The target was a Gcp-like domain-containing protein from Candidatus Levybacteria.

Target sequence: MNRLYIDTRDNKKIVVRLNKDRKIFEAVSVASIQKAQATLPLIEKVLKKAKLEIGNIHEIDIEKGPGSFTGLRVGISIANALSFAGLVRVNGRKIGKIEEPRY

Starting nanobody sequence: EVQLVESGGGLVQPGGSLRLSCAASGRYFNFLVEGWFRQAPGKGRELVASIFDLLKKPYYPDSVEGRFTISRDNAKRMVYLQMNSLRAEDTAVYYCAAFAFDGEDDAEPYWGQGTQVTVSS

In silico complex, binder last:
């Protein structure tokens, strides 16, 4: 099972981690503003490292808080867009269910 | 805010083709996903095609793969759905949809009003 983990709770740090059958691939960005612009490239980076495409991901685990208002909305919005497109489950919810932040 | 307007629906015979268009207007910063959904009478809304900016190719569910093609013209702010080899079960209202940032850190779904596609002899 291929699982993607995204944590944007911190106002300066973004963590993206991919678990491919017990192998872990991670990418981190620090001190970035514009978290939406930083988060998507990190996802692409871990997928490339694992030689996977987004269509190979079955679940996304997204940190919903508590944390930075702006950071949480960015990360959760990306996860929700992927669930909206019918590709993945987010936090074990059915595909198409929207996750909300806890500030 | 983003407005989406669909066009190109109509009545077509089985085996025929239609091309749906979706015009996007208004202020927006980034699209995360653009896509087409459909809803037949008495059924839930289902995805039929989508584009993610980071994906190398569009996504299609098995029910339409090989028959439907989504494409985008960024210069015209248009998204298209080419539907070939249409079947009676493709009869539905088709909606253009986008998940887009409306501000720097806000993203929400946007839907068009829908266009009817009817496949009948």
């Amino acid at each position: 099972m291929n699982r993607l983990y995204i944590d944007t709770r911190d106002n300066k740090k973004i963590v993206v981690r991919l678990n491919k059958d017990r192998k872990i691939f991670e990418a981190v960005s620090v001190a970035s503003i514009q978290k939406a612009q930083a988060t998507l490239p990190l996802i692409e980076k871990v997928l490339k490292k694992a030689k996977l495409e987004i269509g190979n991901i079955h679940e996304i685990d997204i940190e919903k808080g508590p944390g930075s208002f702006t950071g949480l909305r960015v990360g959760i919005s990306i996860a929700n867009a992927l669930s909206f497109a019918g590709l993945v489950r987010v936090n074990g919810r059915k595909i198409g269910k929207i996750e909300e932040p806890r500030y | 805010e983003v407005q989406l307007v669909e066009s190109g629906g109509g009545l077509v015979q089985p085996g025929g083709s239609l091309r749906l268009s979706c015009a996007a207007s208004g202020r927006y910063f980034n699209f995360l996903v653009e896509g087409w959904f459909r809803q037949a009478p008495g059924k839930g809304r289902e995805l039929v095609a989508s584009i993610f900016d980071l994906l190398k190719k569009p996504y299609y569910p098995d029910s339409v793969e090989g028959r439907f093609t989504i494409s985008r013209d960024n210069a015209k702010r248009m998204v298209y759905l080419q539907m070939n080899s249409l079947r009676a079960e493709d009869t539905a209202v088709y909606y253009c949809a986008a998940f887009a940032f409306d501000g720097e850190d806000d993203a929400e779904p946007y839907w068009g009003q829908g266009t009817q596609v009817t496949v009948s002899s």

All structures and outcomes described here were predicted by a model, and none was measured in an experiment.

The first candidate changed F to Y at position 52, in the binder's CDR2 (numbering is sequential along each chain, not by an antibody scheme). Predicted binding was reduced, so the starting design remained the template, the best design so far and the basis for the next candidate. Tyrosine adds only a hydroxyl to the ring, but neither design could be placed reliably on the target, so no contact explained the loss.

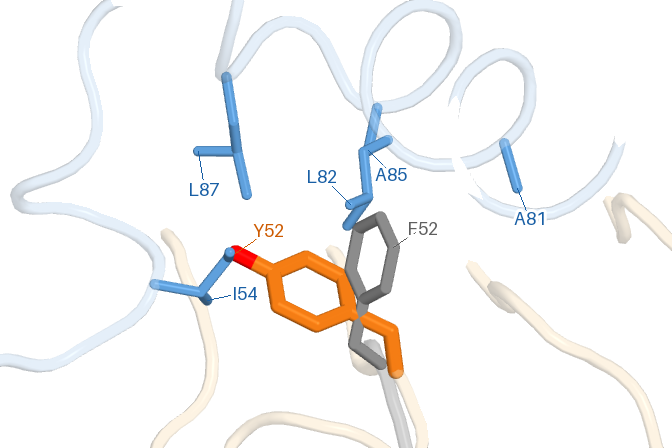
F to Y at position 52, with the old side chain in gray, the new one in orange, and target residues I54, A81, L82, A85 and L87 in blue. Dashes in these pictures mark polar contacts in a single prediction; the discussion ignores those that don't recur across predictions.

Changing Y to I at position 59, also in CDR2, left predicted binding essentially unchanged. An aromatic ring gave way to a smaller, branched hydrocarbon, and the binder's placement remained uncertain. The substitution was not kept.

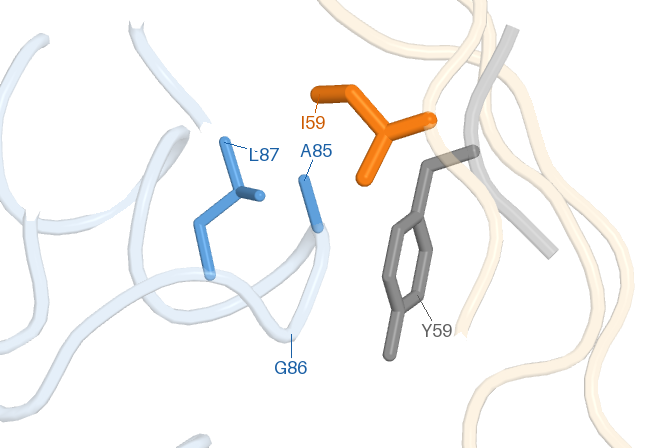
Y to I at position 59, with target residues A85, G86 and L87.

Y to L at position 59 scored about level with the template and was also set aside. Leucine branches farther from the backbone than isoleucine, but this shape did not give the binder a well-defined position either.

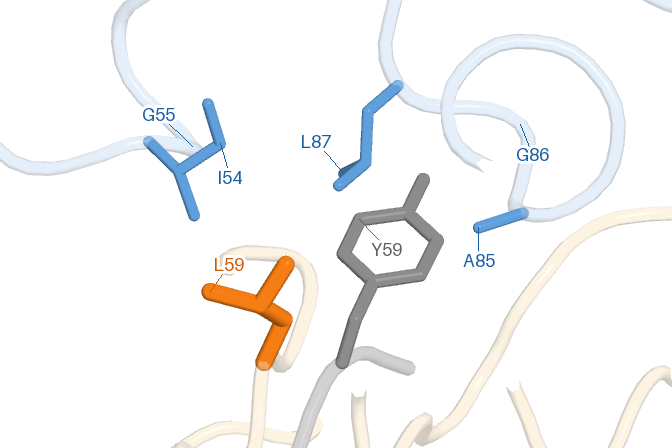
Y to L at position 59, with target residues I54, G55, A85, G86 and L87.

In CDR3, F to Y at position 99 made little difference to predicted affinity. This time the model did settle on an arrangement, with Y99 resting against N80, A81 and F84 on a target helix. A clearer picture of the complex did not amount to a better design, however, and F99 stayed.

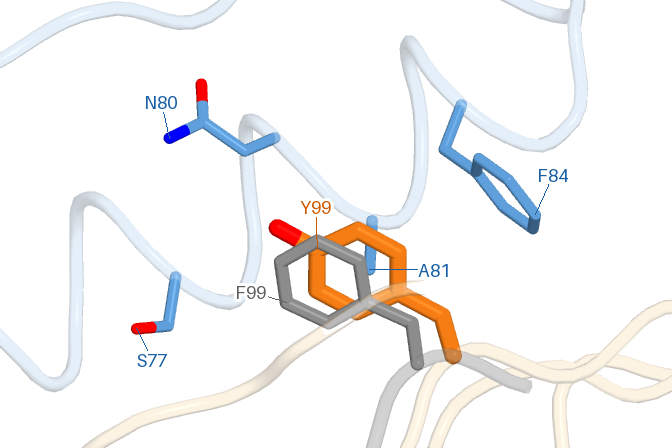
F to Y at position 99, with target residues S77, N80, A81 and F84.

With D to T at position 105, further along CDR3, predicted binding was again about the same. The template offered no reliable contacts for comparison, while the new threonine lay against the target's T70 and V74. Its methyl group plausibly suited those neighbors, but brought no clear benefit, and it was not adopted.

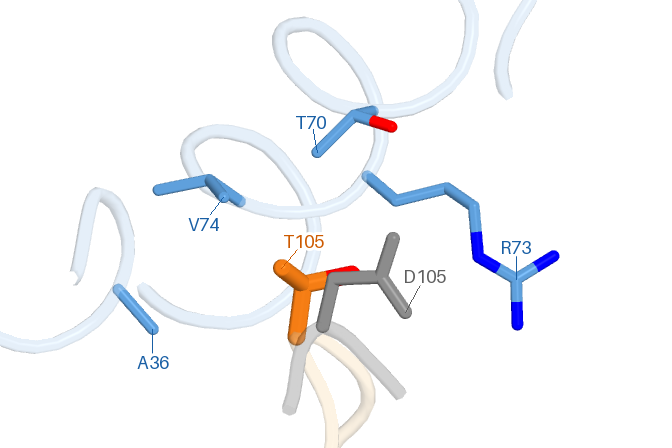
D to T at position 105, with target residues A36, T70, R73 and V74.

F to K at position 52 made the nanobody less likely to bind, by the model. There was no trustworthy placement before or after. Since both a hydroxyl and a positive charge had now fared poorly here, a reasonable inference was that this position preferred a wholly nonpolar side chain.

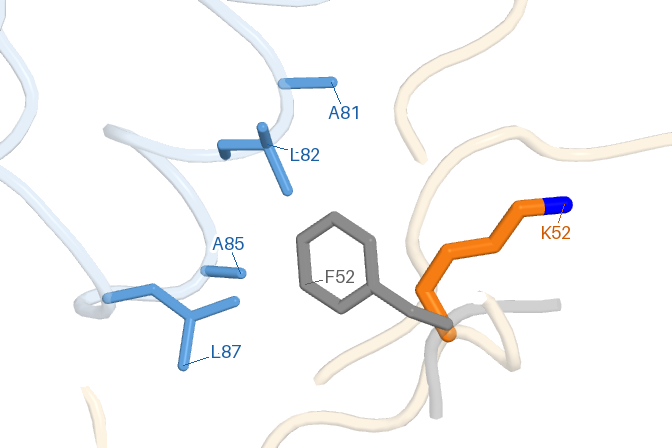
F to K at position 52, with target residues A81, L82, A85 and L87.

The next candidate combined F to Y at position 52, L to V at position 54, F to W at position 99 and D to T at position 105. It scored below the template. Its contacts could not be read with confidence. Y52 had been unfavorable alone and T105 neutral, so the tyrosine may have contributed, but the smaller V54 in CDR2 and the bulkier W99 in CDR3 could not be judged separately.

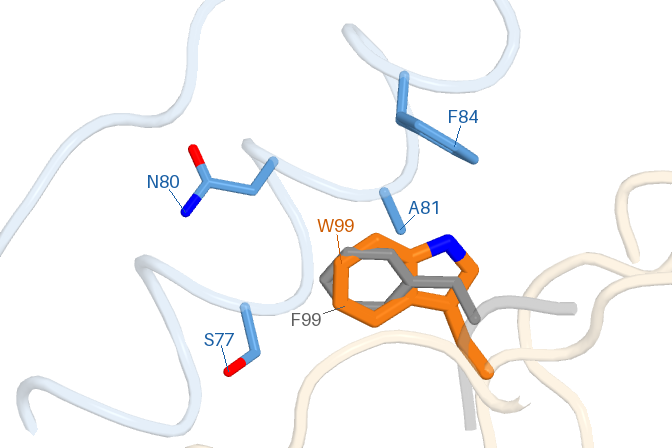
F to W at position 99, with target residues S77, N80, A81 and F84.

Changing K to Y at position 57, in CDR2, improved predicted binding. Where the lysine design had no dependable placement, this one docked with Y57 against the target's E53, I54, G55 and L87. Although a lysine might seem a natural partner for E53, much of this patch is nonpolar, and a broad ring probably covered it better than a flexible, charged chain. This candidate became the template, and Y57 was carried forward.

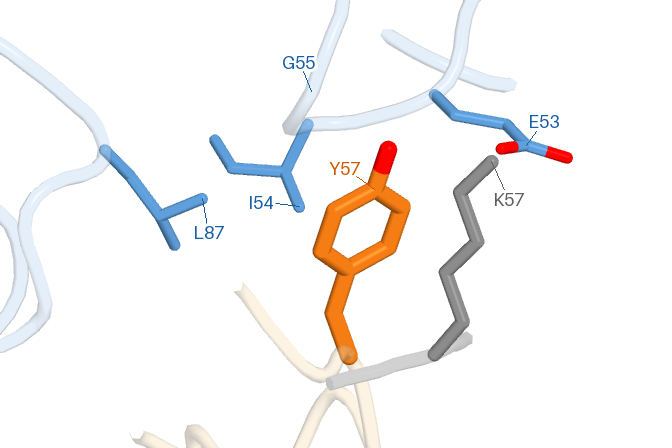
K to Y at position 57, with the old binder laid onto the new pose beside target residues E53, I54, G55 and L87.

Four substitutions then came together across the three CDRs: L to I at position 32, S to A at position 50, Y to S at position 59 and D to G at position 105. Predicted binding was weaker, and the docking became uncertain again. In the template, L32 had touched the target's A81, S50 had hydrogen-bonded to the backbone of its A85, Y59 had covered its G86 and L87, and D105 had met its T70. Alanine lacks the hydroxyl for that hydrogen bond, while S59 and G105 offer less surface for packing. Any of these changes could have mattered, and none was kept.

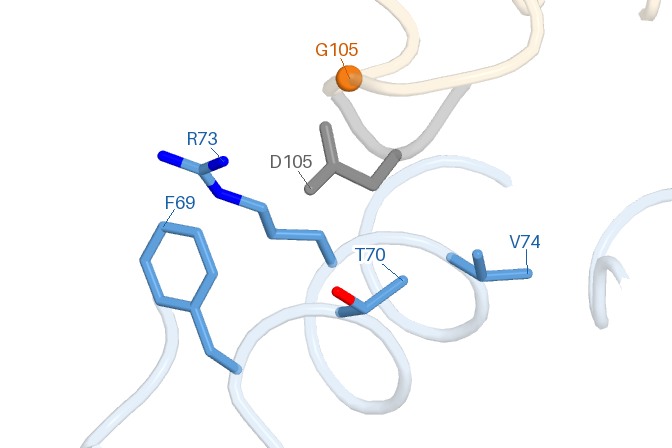
D to G at position 105, with target residues F69, T70, R73 and V74.

A to L at position 107, in CDR3, left predicted affinity about where it was. A107 had made a hydrogen bond through its backbone to the target's S77, whereas leucine lay against the target's R73, I76, S77 and P101. Meanwhile, the binder's D105 and D106 lost their packing against the target's T70 and R73, respectively. Gains in one part of the loop seemed to be offset in another, and the template kept its alanine.

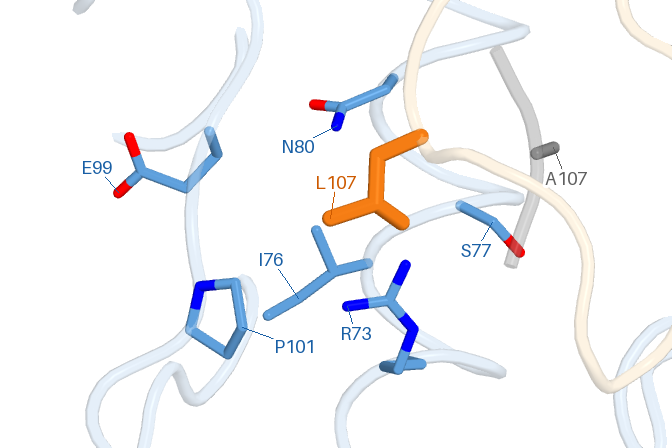
A to L at position 107, with target residues R73, I76, S77, N80, E99 and P101.

Another candidate carried Y to F at position 59, F to N at position 99, E to W at position 104 and D to K at position 106. Predicted affinity decreased. F59 preserved the tyrosine's contacts, and W104 made a backbone hydrogen bond to the target's R73, where E104 had only grazed its K35 and A36. But N99 reached only the target's A81 and F84, giving up N80 and I98. K106 lost the aspartate's salt bridge to R73 and found no stable partner, as might be expected of a positive charge near an arginine. The binder's D105 also left the target's T70, and A107 lost its hydrogen bond to the target's S77. Ring removal and charge reversal were both plausible causes, though neither was isolated, and the template stood.

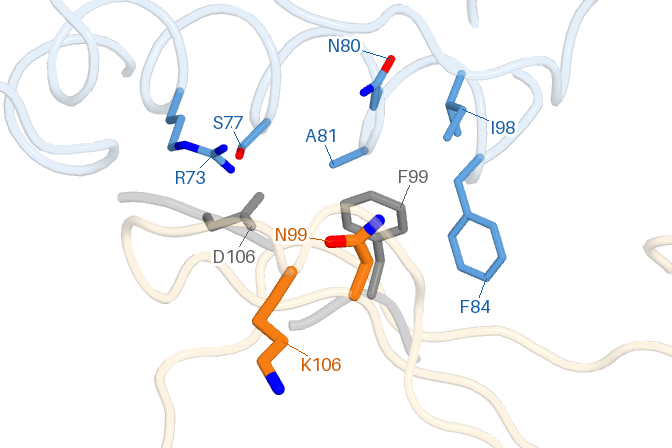
F to N at position 99 and D to K at position 106, with target residues R73, S77, N80, A81, F84 and I98.

With L to F at position 54, in CDR2, predicted binding was much stronger. Leucine had touched only the target's L40, while phenylalanine extended along the same helix to P41 and E44 as well. A flat ring can lie against a proline and the hydrocarbon portion of a glutamate, so it probably covered surface that leucine could not reach. As the only substitution, F54 could be credited with the gain, and it joined Y57 in the new template.

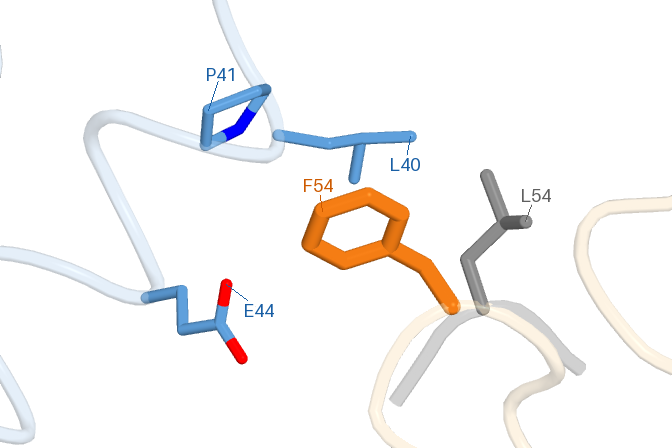
L to F at position 54, with target residues L40, P41 and E44.

Next came F to Q at position 52, Y to Q at position 59, A to P at position 97 and D to L at position 105. This candidate scored far below the template and could no longer be docked with confidence. Previously, F52 had sat against the target's L40, A81 and L82, Y59 against its G86 and L87, A97 against its F84, and D105 against its T70 and V74. The glutamines replaced rings with polar groups at largely nonpolar sites, and proline may have distorted the backbone at the base of CDR3. The result fitted the earlier losses at position 52, but could not be assigned to one substitution. All four were discarded.

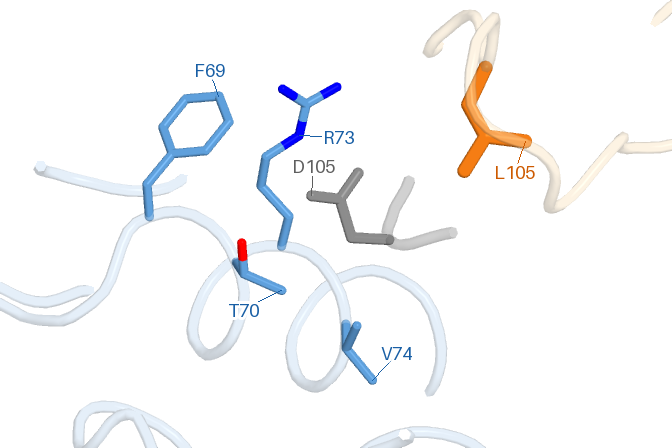
D to L at position 105, with the variant laid onto the earlier design's pose beside target residues F69, T70, R73 and V74.

The following candidate combined L to F at position 55, F to I at position 101, D to N at position 105 and P to L at position 109. Predicted affinity increased. In CDR2, F55 kept the leucine's contacts with the target's E44 and I54 and added L40 and I43. In CDR3, I101 retained the target's A36 and S77 and also reached I78, while L109 touched the target's F84 as proline had.

D105 had rested on the target's T70 and V74, whereas N105 lay against A36, R73 and V74. It hydrogen-bonded to the backbone of the target's A36 and, through its own backbone, to the target's S77. Asparagine's amide can donate a hydrogen bond, which a charged aspartate side chain cannot, and this may have favored the new arrangement.

Elsewhere, the binder's F52 reached the target's L87, and the backbone of E104 bonded to the target's R73. In exchange, L32 left the target's A81, Y57 left its E53, and D106 lost a hydrogen bond to its S77. Broader nonpolar packing and the rearranged hydrogen bonds may both have helped, but the gain belonged to the set. All four substitutions entered the template.

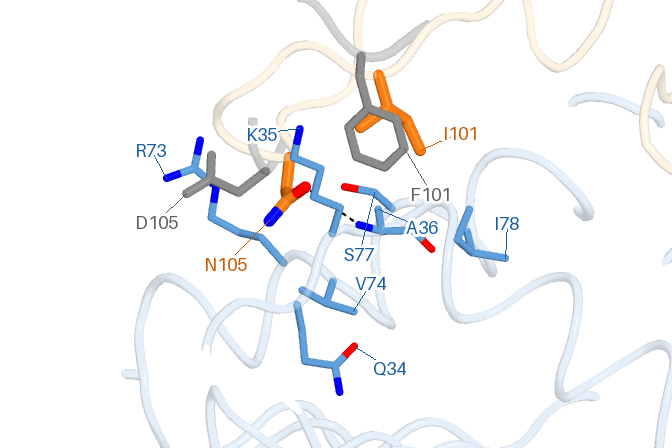
D to N at position 105 and F to I at position 101, with target residues Q34, K35, A36, R73, V74, S77 and I78.

After L to V at position 109, predicted binding was effectively unchanged. The shorter side chain still met the target's F84, suggesting that either hydrocarbon sufficed. The binder's G103 gained a backbone hydrogen bond to the target's K35 without evident benefit, and L109 was retained.

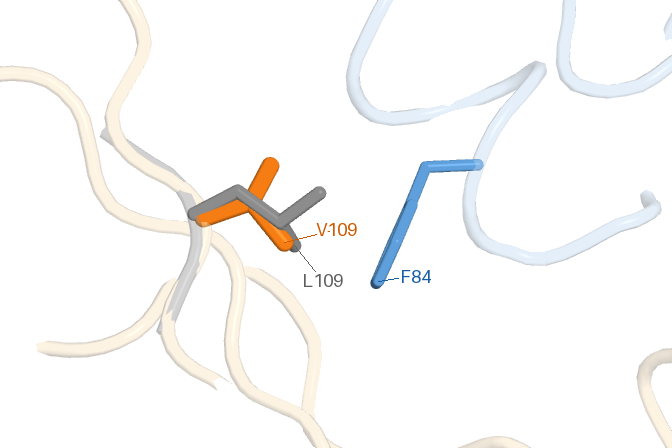
L to V at position 109, with target residue F84.

Y to W at position 59 scored on a par with the template. Tryptophan covered the target's G86 and L87, as tyrosine had, and added a hydrogen bond to the backbone of G86. The binder's framework residue L47 came against the target's A85, while D106 lost its packing on the target's R73. The site evidently had room for a larger ring, but the trade brought no clear advantage, so Y59 stayed.

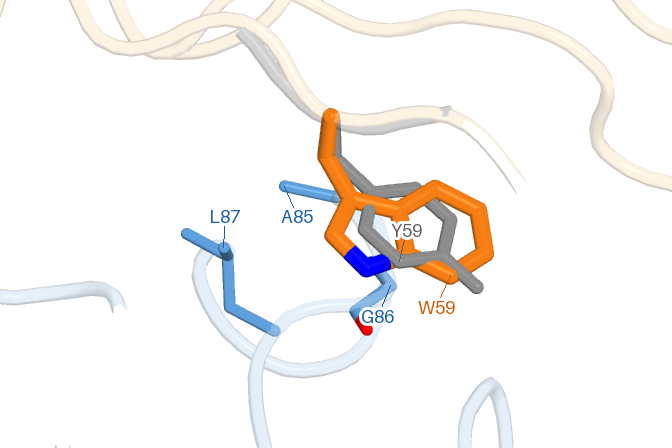
Y to W at position 59, with target residues A85, G86 and L87.

A candidate with S to N at position 50, Y to V at position 57, F to M at position 99 and D to E at position 106 was far less likely to bind, by the model. Y57 had lain across the target's I54, G55 and L87, but valine only brushed I54 and L87. M99 kept the target's A81 and F84 and lost N80. N50 still touched the target's A85, though its hydrogen bond went to the backbone of F84 instead. E106 preserved the salt bridge to the target's R73, and F55 gained a contact with the target's L47. Given the earlier benefit of Y57 alone, losing that ring was a likely contributor, although the other substitutions could not be cleared.

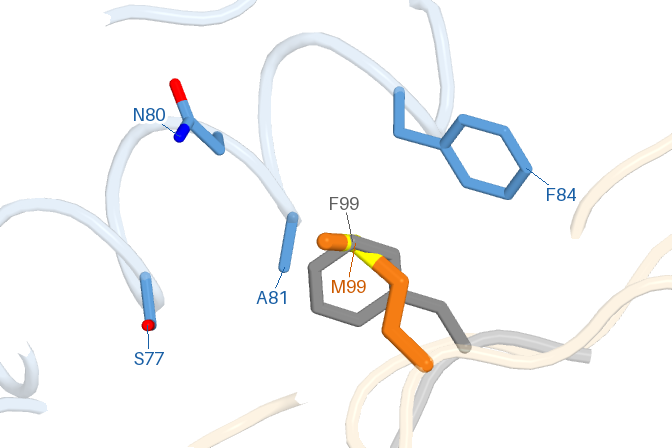
F to M at position 99, with target residues S77, N80, A81 and F84.

The best design overall was therefore the standing template, which carried F54, F55, Y57, I101, N105 and L109. Its predicted binding was far stronger than that of the starting design, and its interface was modelled with confidence.

Final sequence: EVQLVESGGGLVQPGGSLRLSCAASGRYFNFLVEGWFRQAPGKGRELVASIFDFFKYPYYPDSVEGRFTISRDNAKRMVYLQMNSLRAEDTAVYYCAAFAIDGENDAELYWGQGTQVTVSS

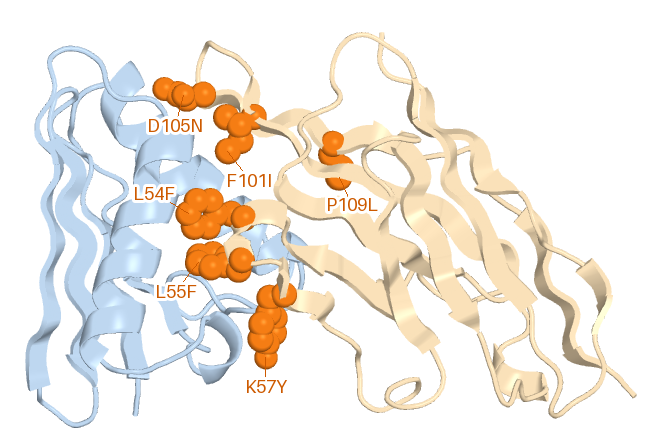
The whole final complex, with the target in pale blue, the binder in pale orange and the side chains that differ from the start as orange spheres.

Above all, the predictions favored aromatic side chains in CDR2, spread over the target's largely nonpolar surface around L40, P41, I54, L82 and L87. The binder's F54 and Y57 had the clearest support, since each helped on its own. F52 was preferred to both tyrosine and lysine, F55 belonged to a favorable combination, and position 59 accepted tyrosine or tryptophan about equally. Nearby, the small hydroxyl-bearing S50 bonded to the backbone of the target's A85.

A second nonpolar cluster surrounded the target's F84 with the binder's V33, F37, A97, F99, L109 and W111, and valine served about as well at position 109. The middle of CDR3 supplied more varied chemistry: a branched hydrocarbon at 101 against the target's I78, a neutral amide at 105 bonding to its A36, and an acid at 106 paired with its R73. These preferences rested mainly on modelled contacts and combined substitutions.

The predictions argued most directly against adding polarity or charge at binder position 52. More tentatively, because these changes came in groups, they disfavored small or polar replacements for the rings at 57, 59 and 99, loss of the serine at 50, a proline at 97, and a positive charge at 106 facing the target's R73.